# Nanobody variants against a helical site on nitric oxide dioxygenase

A proline stands out in this helical site on nitric oxide dioxygenase from Reichenbachiella, its rigid ring an unusual feature inside a helix. The binder is a nanobody, and each candidate is made from the running best and compared with it. All structures and binding outcomes here come from computation, not experiment.

Target sequence: MTNTVAITPYNKKLVRATFWMVEPKADEAAEIFYTKLFEMSPELRPLFKGNMRDQGKRMMEMLSTVVKGLNTLDVLAPLVRSMGRRHVNYGIKTEHYNMAAAALMYSLKEELQENWNEEVESAWLEVYQTVSDIMQSA

Starting nanobody: EVQLVESGGGLVQAGGSLRLSCAASGFTFTTLASGWYRQAPGKQRVVVASIDEDGYTEYPDSVKGRFTISRDNAKNTVYLQMNSLKPEDTAVYYCAKIVLGGTISVHWGQGTQVTVSS

Predicted complex (target, then binder):
């Protein structure tokens, strides 16, 4: 099983720095993410039962934990795989993870504005792909 | 505020068994996952067992079939049953819990030494 050593130290630093800027606006970031995700993939909306505000808060708390724990993703892997197993049970497929990546990049770009650039996008995609791989290996 | 205390370590001959316990106190929030980790001298800390909030367990190949994680939610205690122990299992063993309060946080115990003699 491949570990998380594929994320470069530089990209970890970029993700942490830019997430610091987003964190005070986490509720807004989550709202933008789900709005964009459901625009891209309307078939996903019925799979999200319950209060979307609470779902957004949990999603942003998980993202915060991953970003803060990038050097110790092995500790977080059981939680990440648990999320992946829940997603499979709900019918989430690989293409949905790709759409979620796009929605996340969109949300971060909206929150970061002039602080968003190609390097930052690449760093976030590398982190997202690492986490997504762990989730889908469940 | 959350405190984890490991017990059950010690010296055992190869082929023997030990049962580790991790008792938690000060809980007010949901446990999302628990795990056992080990660190041999000069090596990185690695996971050897995990159990999530749904009870799903995972083990690396090096211990699969020999180690079993279990829990007693009423006692806020997680266990690691280690059978067929080998000298390469010698390490300090740590428990960890991932909990949800106002934020998600990770808590570690202080560690318990397991030594497997050849």
């Amino acid at each position: 099983m491949t570990n998380t050593v594929a994320i470069t130290p530089y990209n970890k630093k970029l993700v942490r720095a830019t997430f610091w800027m987003v964190e005070p606006k986490a509720d807004e970031a989550a709202e933008i993410f789900y709005t964009k995700l459901f625009e891209m993939s309307p078939e996903l909306r019925p799979l999200f039962k319950g209060n979307m505000r609470d779902q957004g808060k949990r999603m942003m708390e998980m993202l915060s934990t991953v970003v803060k724990g990038l050097n110790t993703l092995d500790v977080l892997a059981p939680l990440v795989r648990s999320m992946g197993r829940r997603h499979v049970n709900y019918g989430i497929k690989t293409e949905h993870y790709n759409m979620a990546a796009a929605a996340l990049m969109y949300s971060l770009k909206e929150e970061l504005q002039e602080n968003w650039n190609e390097e930052v996008e690449s760093a976030w995609l590398e982190v997202y792909q690492t986490v997504s791989d762990i989730m889908q290996s469940a | 505020e959350v405190q984890l205390v490991e017990s059950g370590g010690g010296l055992v001959q190869a082929g023997g068994s030990l049962r580790l316990s991790c008792a938690a106190s000060g809980f007010t929030f949901t446990t999302l996952a628990s795990g056992w980790y080990r660190q041999a001298p000069g090596k990185q800390r690695v996971v050897v067992a995990s159990i999530d909030e749904d009870g799903y367990t995972e083990y690396p190949d090096s211990v699969k079939g020999r180690f079993t994680i279990s829990r007693d939610n009423a006692k806020n205690t997680v266990y690691l049953q280690m059978n067929s122990l080998k000298p390469e299992d010698t390490a300090v063993y740590y428990c960890a819990k991932i909990v949800l309060g106002g934020t998600i946080s990770v808590h570690w115990g202080q560690g318990t030494q397991v030594t497997v003699s050849s």

Residues are numbered sequentially along each chain, without an antibody numbering scheme. Every change is made in the binder.

## The CDR2 region

D54G removes an acidic side chain from CDR2, and the candidate scores about level with the start. Neither version can be placed reliably on the target, so there are no contacts to interpret. The start remains the running best.

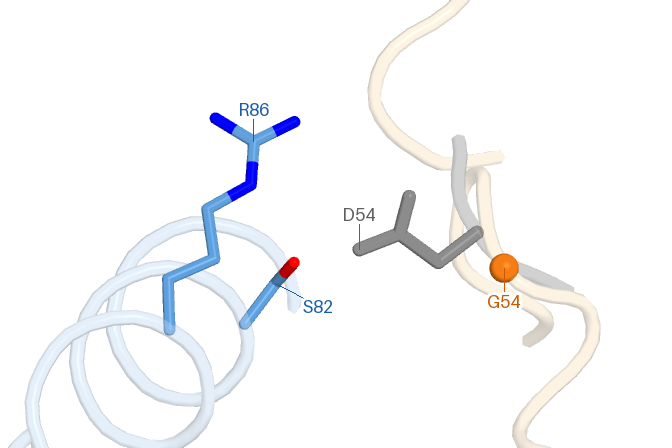
D54G beside target Ser82 and Arg86, with the old side chain in gray, the new residue in orange and target residues in blue. In every panel, a dashed line is a polar contact in that particular model; the description keeps to bonds found in a majority of the models.

D52Y trades another CDR2 aspartate for a large aromatic ring and is predicted to weaken binding. The docking is uncertain both before and after, which leaves the cause open. Asp52 stays.

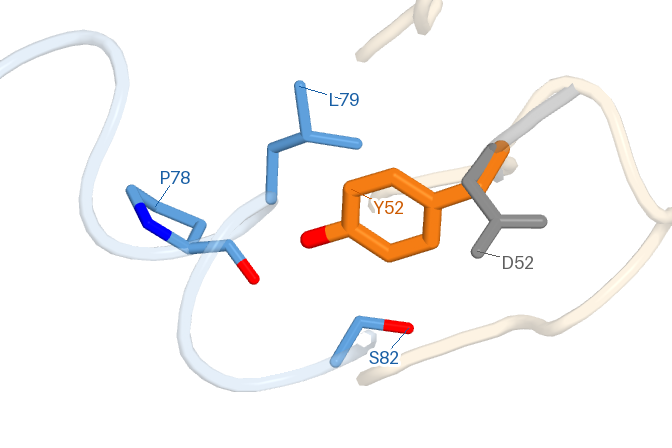
D52Y near target Pro78, Leu79 and Ser82, with the old binder laid onto the new pose.

With E53G, predicted binding is weaker than for the start. Glycine removes a negative charge and makes a loop more flexible, but without a dependable structure for either complex, neither effect can be blamed. The change is dropped.

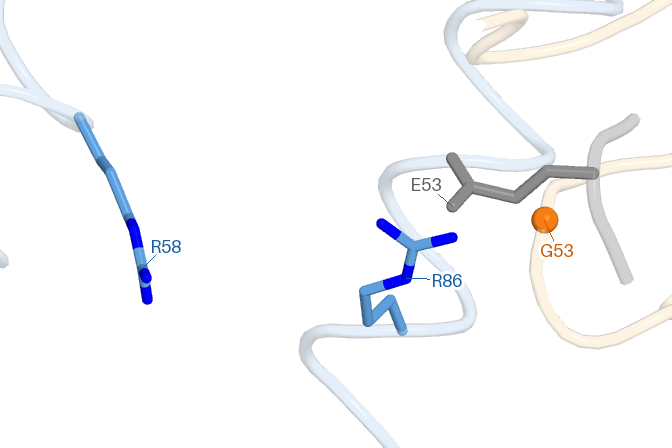
E53G, shown with target Arg58 and Arg86.

Y56E replaces a CDR2 aromatic ring with an acid and scores below the running best. The binder still has no well-defined position on the target, so contacts offer no explanation, and Tyr56 is retained.

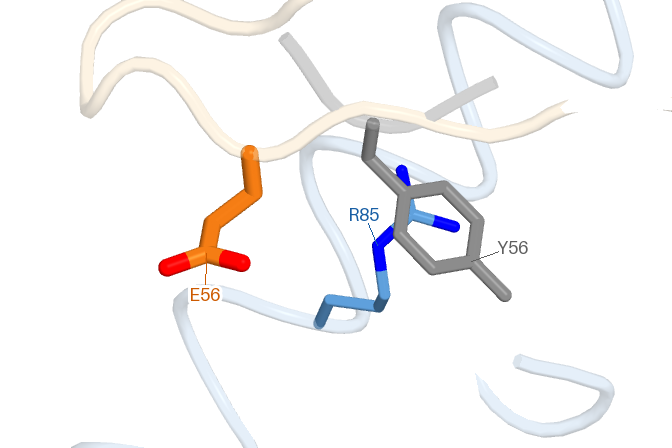
Y56E, shown with target Arg85.

S50F puts a phenyl ring in place of a small CDR2 hydroxyl and is predicted to strengthen binding. The complex now takes on a credible arrangement, with binder Phe50 resting against target Pro78, Leu79 and Ser82. The ring plausibly covers a nonpolar patch that serine is too small and polar to use. S50F is carried forward.

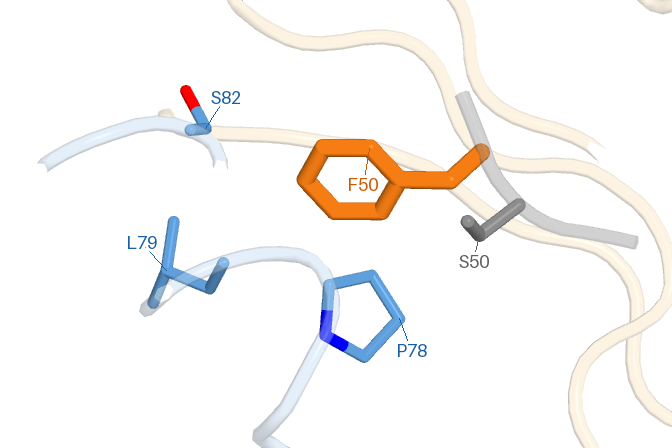
S50F beside target Pro78, Leu79 and Ser82.

D52Y, now made alongside Phe50, scores far below the running best. Before the change, binder Asp52 lies against target Ser82, hydrogen-bonds to it and forms a salt bridge with target Arg86. With tyrosine, the binder can no longer be placed with confidence. Lost charge and added bulk are both likely contributors, and Asp52 is kept.

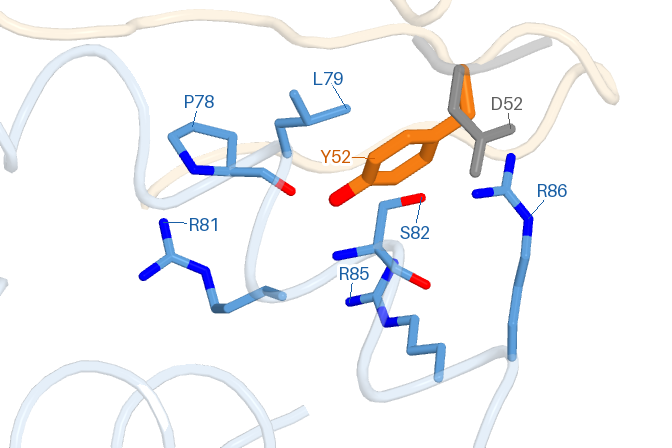
D52Y laid onto the earlier design's pose, among target Pro78, Leu79, Arg81, Ser82, Arg85 and Arg86.

## CDR3 and CDR2 at the charged parts of the site

L100R, in CDR3, is predicted to boost binding. Binder Leu100 only grazes target Glu61, whereas Arg100 forms a salt bridge with it and lies along both Glu61 and target Arg58. The approach to Arg58 brings like charges together, but the new ion pair and closer fit appear to outweigh that cost. The running best becomes S50F+L100R.

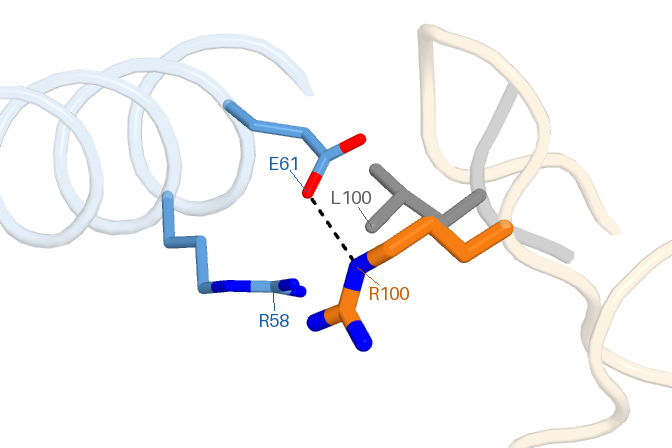
L100R beside target Arg58 and Glu61.

D52N swaps the CDR2 acid for a neutral amide, and predicted binding is weaker. The hydrogen bond to target Ser82 and the salt bridge to target Arg86 give way to glancing contact. Elsewhere, binder Tyr56 settles against Ser82, while binder Arg100 slips off target Arg58. Because asparagine is nearly the size of aspartate, the result points to the carboxylate itself as the useful feature. Asp52 stays.

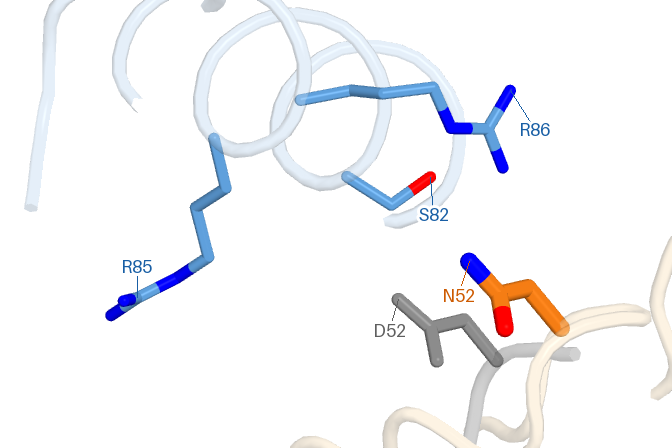
D52N, shown with target Ser82, Arg85 and Arg86.

R100N is predicted to diminish binding sharply. Binder Arg100 reaches target Glu61 and Arg58, but the asparagine candidate has no trustworthy docked arrangement. A short, neutral side chain cannot reproduce the salt bridge to Glu61, which may account for the loss. The running best keeps its arginine.

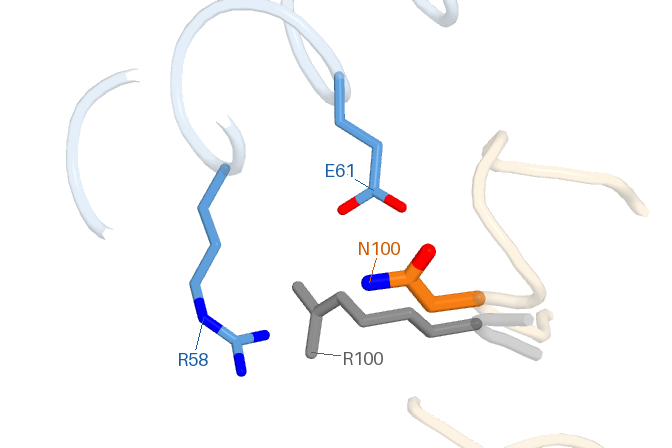
R100N laid onto the earlier design's pose, near target Arg58 and Glu61.

E58H, at the end of CDR2, scores far below the running best. Binder Glu58 leans on target Arg81 and makes salt bridges with target Arg81 and Arg85; with histidine, the placement of the whole binder becomes uncertain. Histidine is mostly uncharged at neutral pH and is probably a poor substitute for an acid facing these arginines. Glu58 is retained.

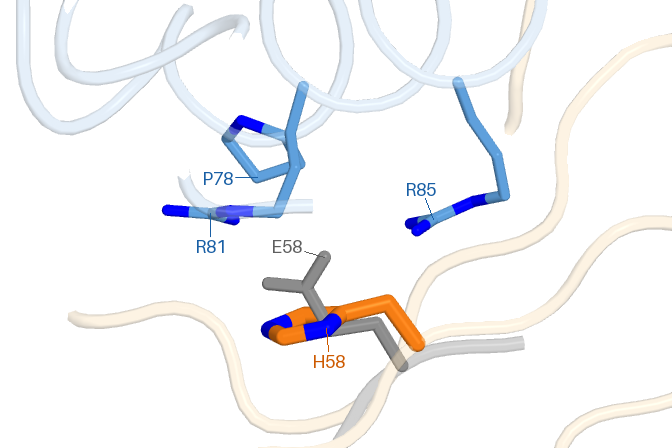
E58H, shown with target Pro78, Arg81 and Arg85.

## CDR1 and the neighbouring loops

A33I enlarges a nonpolar side chain in CDR1, and predicted binding is much stronger. Binder Ala33 hardly reaches target Leu79, while Ile33 sits against both Leu79 and Pro78. Its neighbours adjust: binder Leu32 and Ile104 gain contact with Leu79, and binder Phe50 moves from Leu79 to target Arg81. The branched side chain seems to fill a gap and draw a hydrophobic cluster together around the target leucine. The running best is now A33I+S50F+L100R.

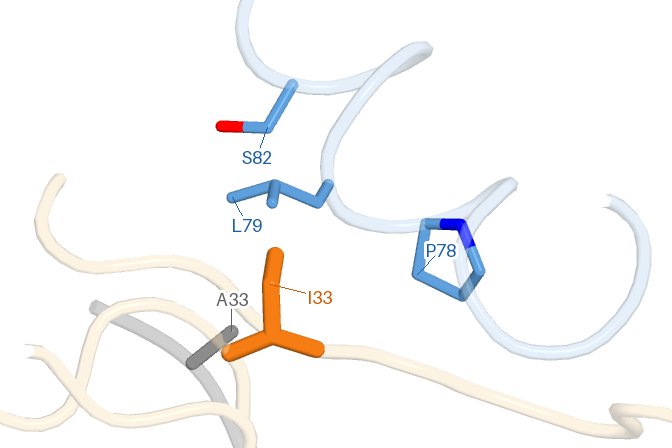
A33I beside target Pro78, Leu79 and Ser82.

D52Q, in CDR2, is predicted to weaken binding greatly. Binder Gln52 keeps the contact and hydrogen bond with target Ser82 and adds a hydrogen bond to target Arg85, but the salt bridge to target Arg86 is gone. Binder Asp54 also loses its bridge to Arg86, and binder Phe50 parts from target Arg81. Neutral hydrogen bonds apparently cannot replace charge pairing here, in line with the asparagine result. The change is not kept.

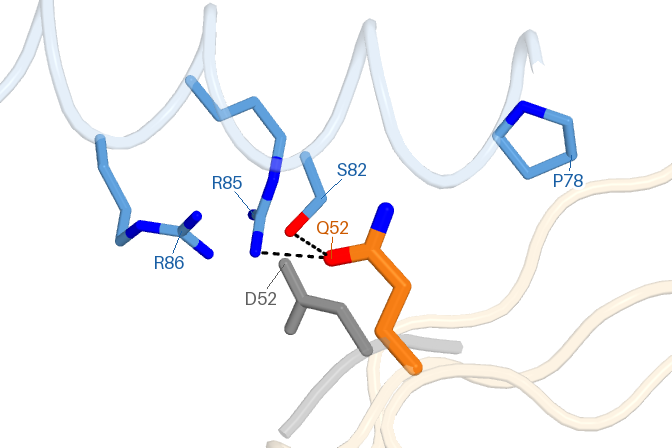
D52Q among target Pro78, Ser82, Arg85 and Arg86.

R100L restores the starting CDR3 residue and scores far below the running best. Leucine gives up the salt bridge to target Glu61 and the contact with target Arg58, merely brushing target Leu79. Binder Phe50 shifts from target Arg81 back to Leu79, binder Leu32 leaves Leu79, and binder Ile33 leaves target Pro78. This suggests that Arg100 also helps hold the other loops in position, and it stays.

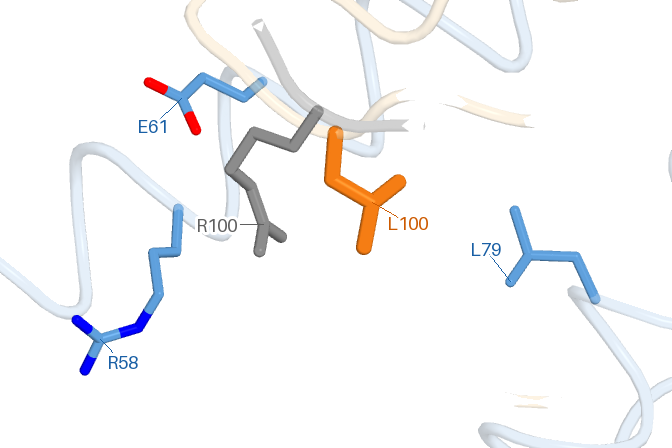
R100L, shown with target Arg58, Glu61 and Leu79.

I33G removes the CDR1 side chain and is predicted to diminish binding. Where isoleucine covers target Pro78 and Leu79, glycine makes no lasting contact. Binder Phe50 trades target Arg81 for Leu79, binder Ile104 trades Leu79 for target Met62, and binder Val106 loses target Val75. Together with the alanine comparison, this implies that position 33 needs enough nonpolar bulk to reach the helix. Ile33 is retained.

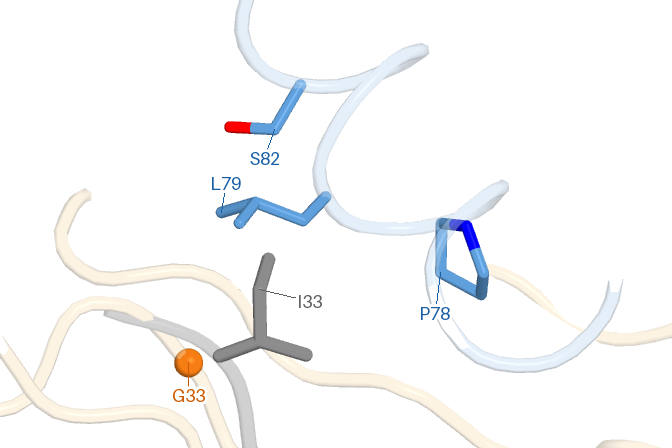
I33G near target Pro78, Leu79 and Ser82.

With R100Y in CDR3, predicted binding is much weaker. Tyrosine loses the arginine's hold on target Arg58 and Glu61 and finds no consistent partner. Binder Leu32 comes away from target Leu79, and binder Ile33 from both Pro78 and Leu79. A new hydrogen bond from the backbone of binder Gly102 to Glu61 does not compensate, nor does the return of binder Phe50 to Leu79. Size without positive charge appears insufficient, so Arg100 stays.

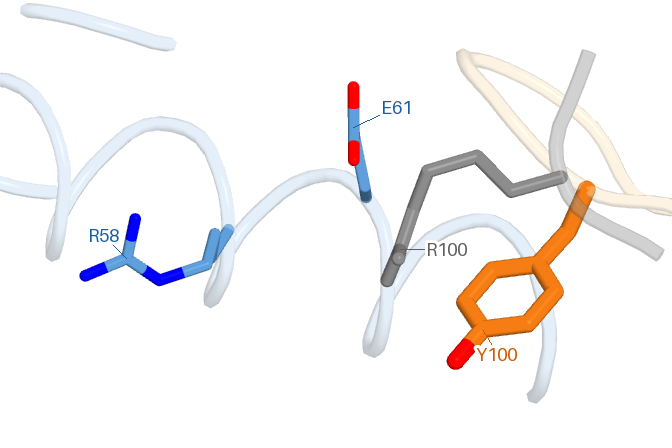
R100Y, shown with target Arg58 and Glu61.

## The whole interface

The best design overall is A33I+S50F+L100R. It scores far above the start, and its interface is predicted with confidence.

Final nanobody: EVQLVESGGGLVQAGGSLRLSCAASGFTFTTLISGWYRQAPGKQRVVVAFIDEDGYTEYPDSVKGRFTISRDNAKNTVYLQMNSLKPEDTAVYYCAKIVRGGTISVHWGQGTQVTVSS

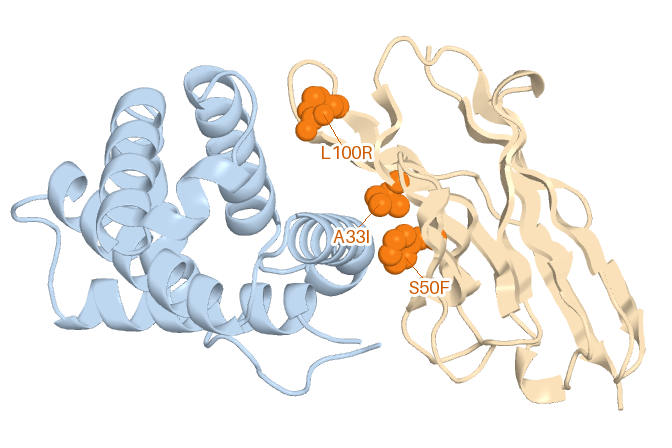
The final complex, with the target in pale blue, the binder in pale orange and the side chains of A33I+S50F+L100R as orange spheres.

The predictions favor a binder that covers target Val75, Pro78 and Leu79 with substantial nonpolar side chains. Isoleucine at binder position 33 spans Pro78 and Leu79, and phenylalanine at 50 meets Pro78 and target Arg81. Around them, binder Leu32, Ile98 and Ile104 gather on Leu79, binder Val47 touches Pro78, and binder Tyr37, Val106 and Trp108 surround Val75, with Tyr37 also hydrogen-bonding to its backbone. These supporting positions are not varied, so their individual importance is untested.

Beside that patch, the predictions favor complementary charges: arginine at binder position 100 for target Glu61, aspartate at 52 for target Ser82 and Arg86, and glutamate at 58 for target Arg81. Binder Asp54 pairs with Arg86 and binder Tyr56 lies against target Arg85, though these positions, like binder Glu53, are varied only where the docking is uncertain.

The choices to avoid, on this computed evidence, are small residues at 33 or 50, neutral amides or tyrosine at 52, histidine at 58, and uncharged replacements at 100, whether aliphatic, polar or aromatic. The modelled target prefers a well-filled hydrophobic centre, with binder acids facing Arg81 and Arg86 on one side and a long, positively charged side chain reaching Glu61 on the other.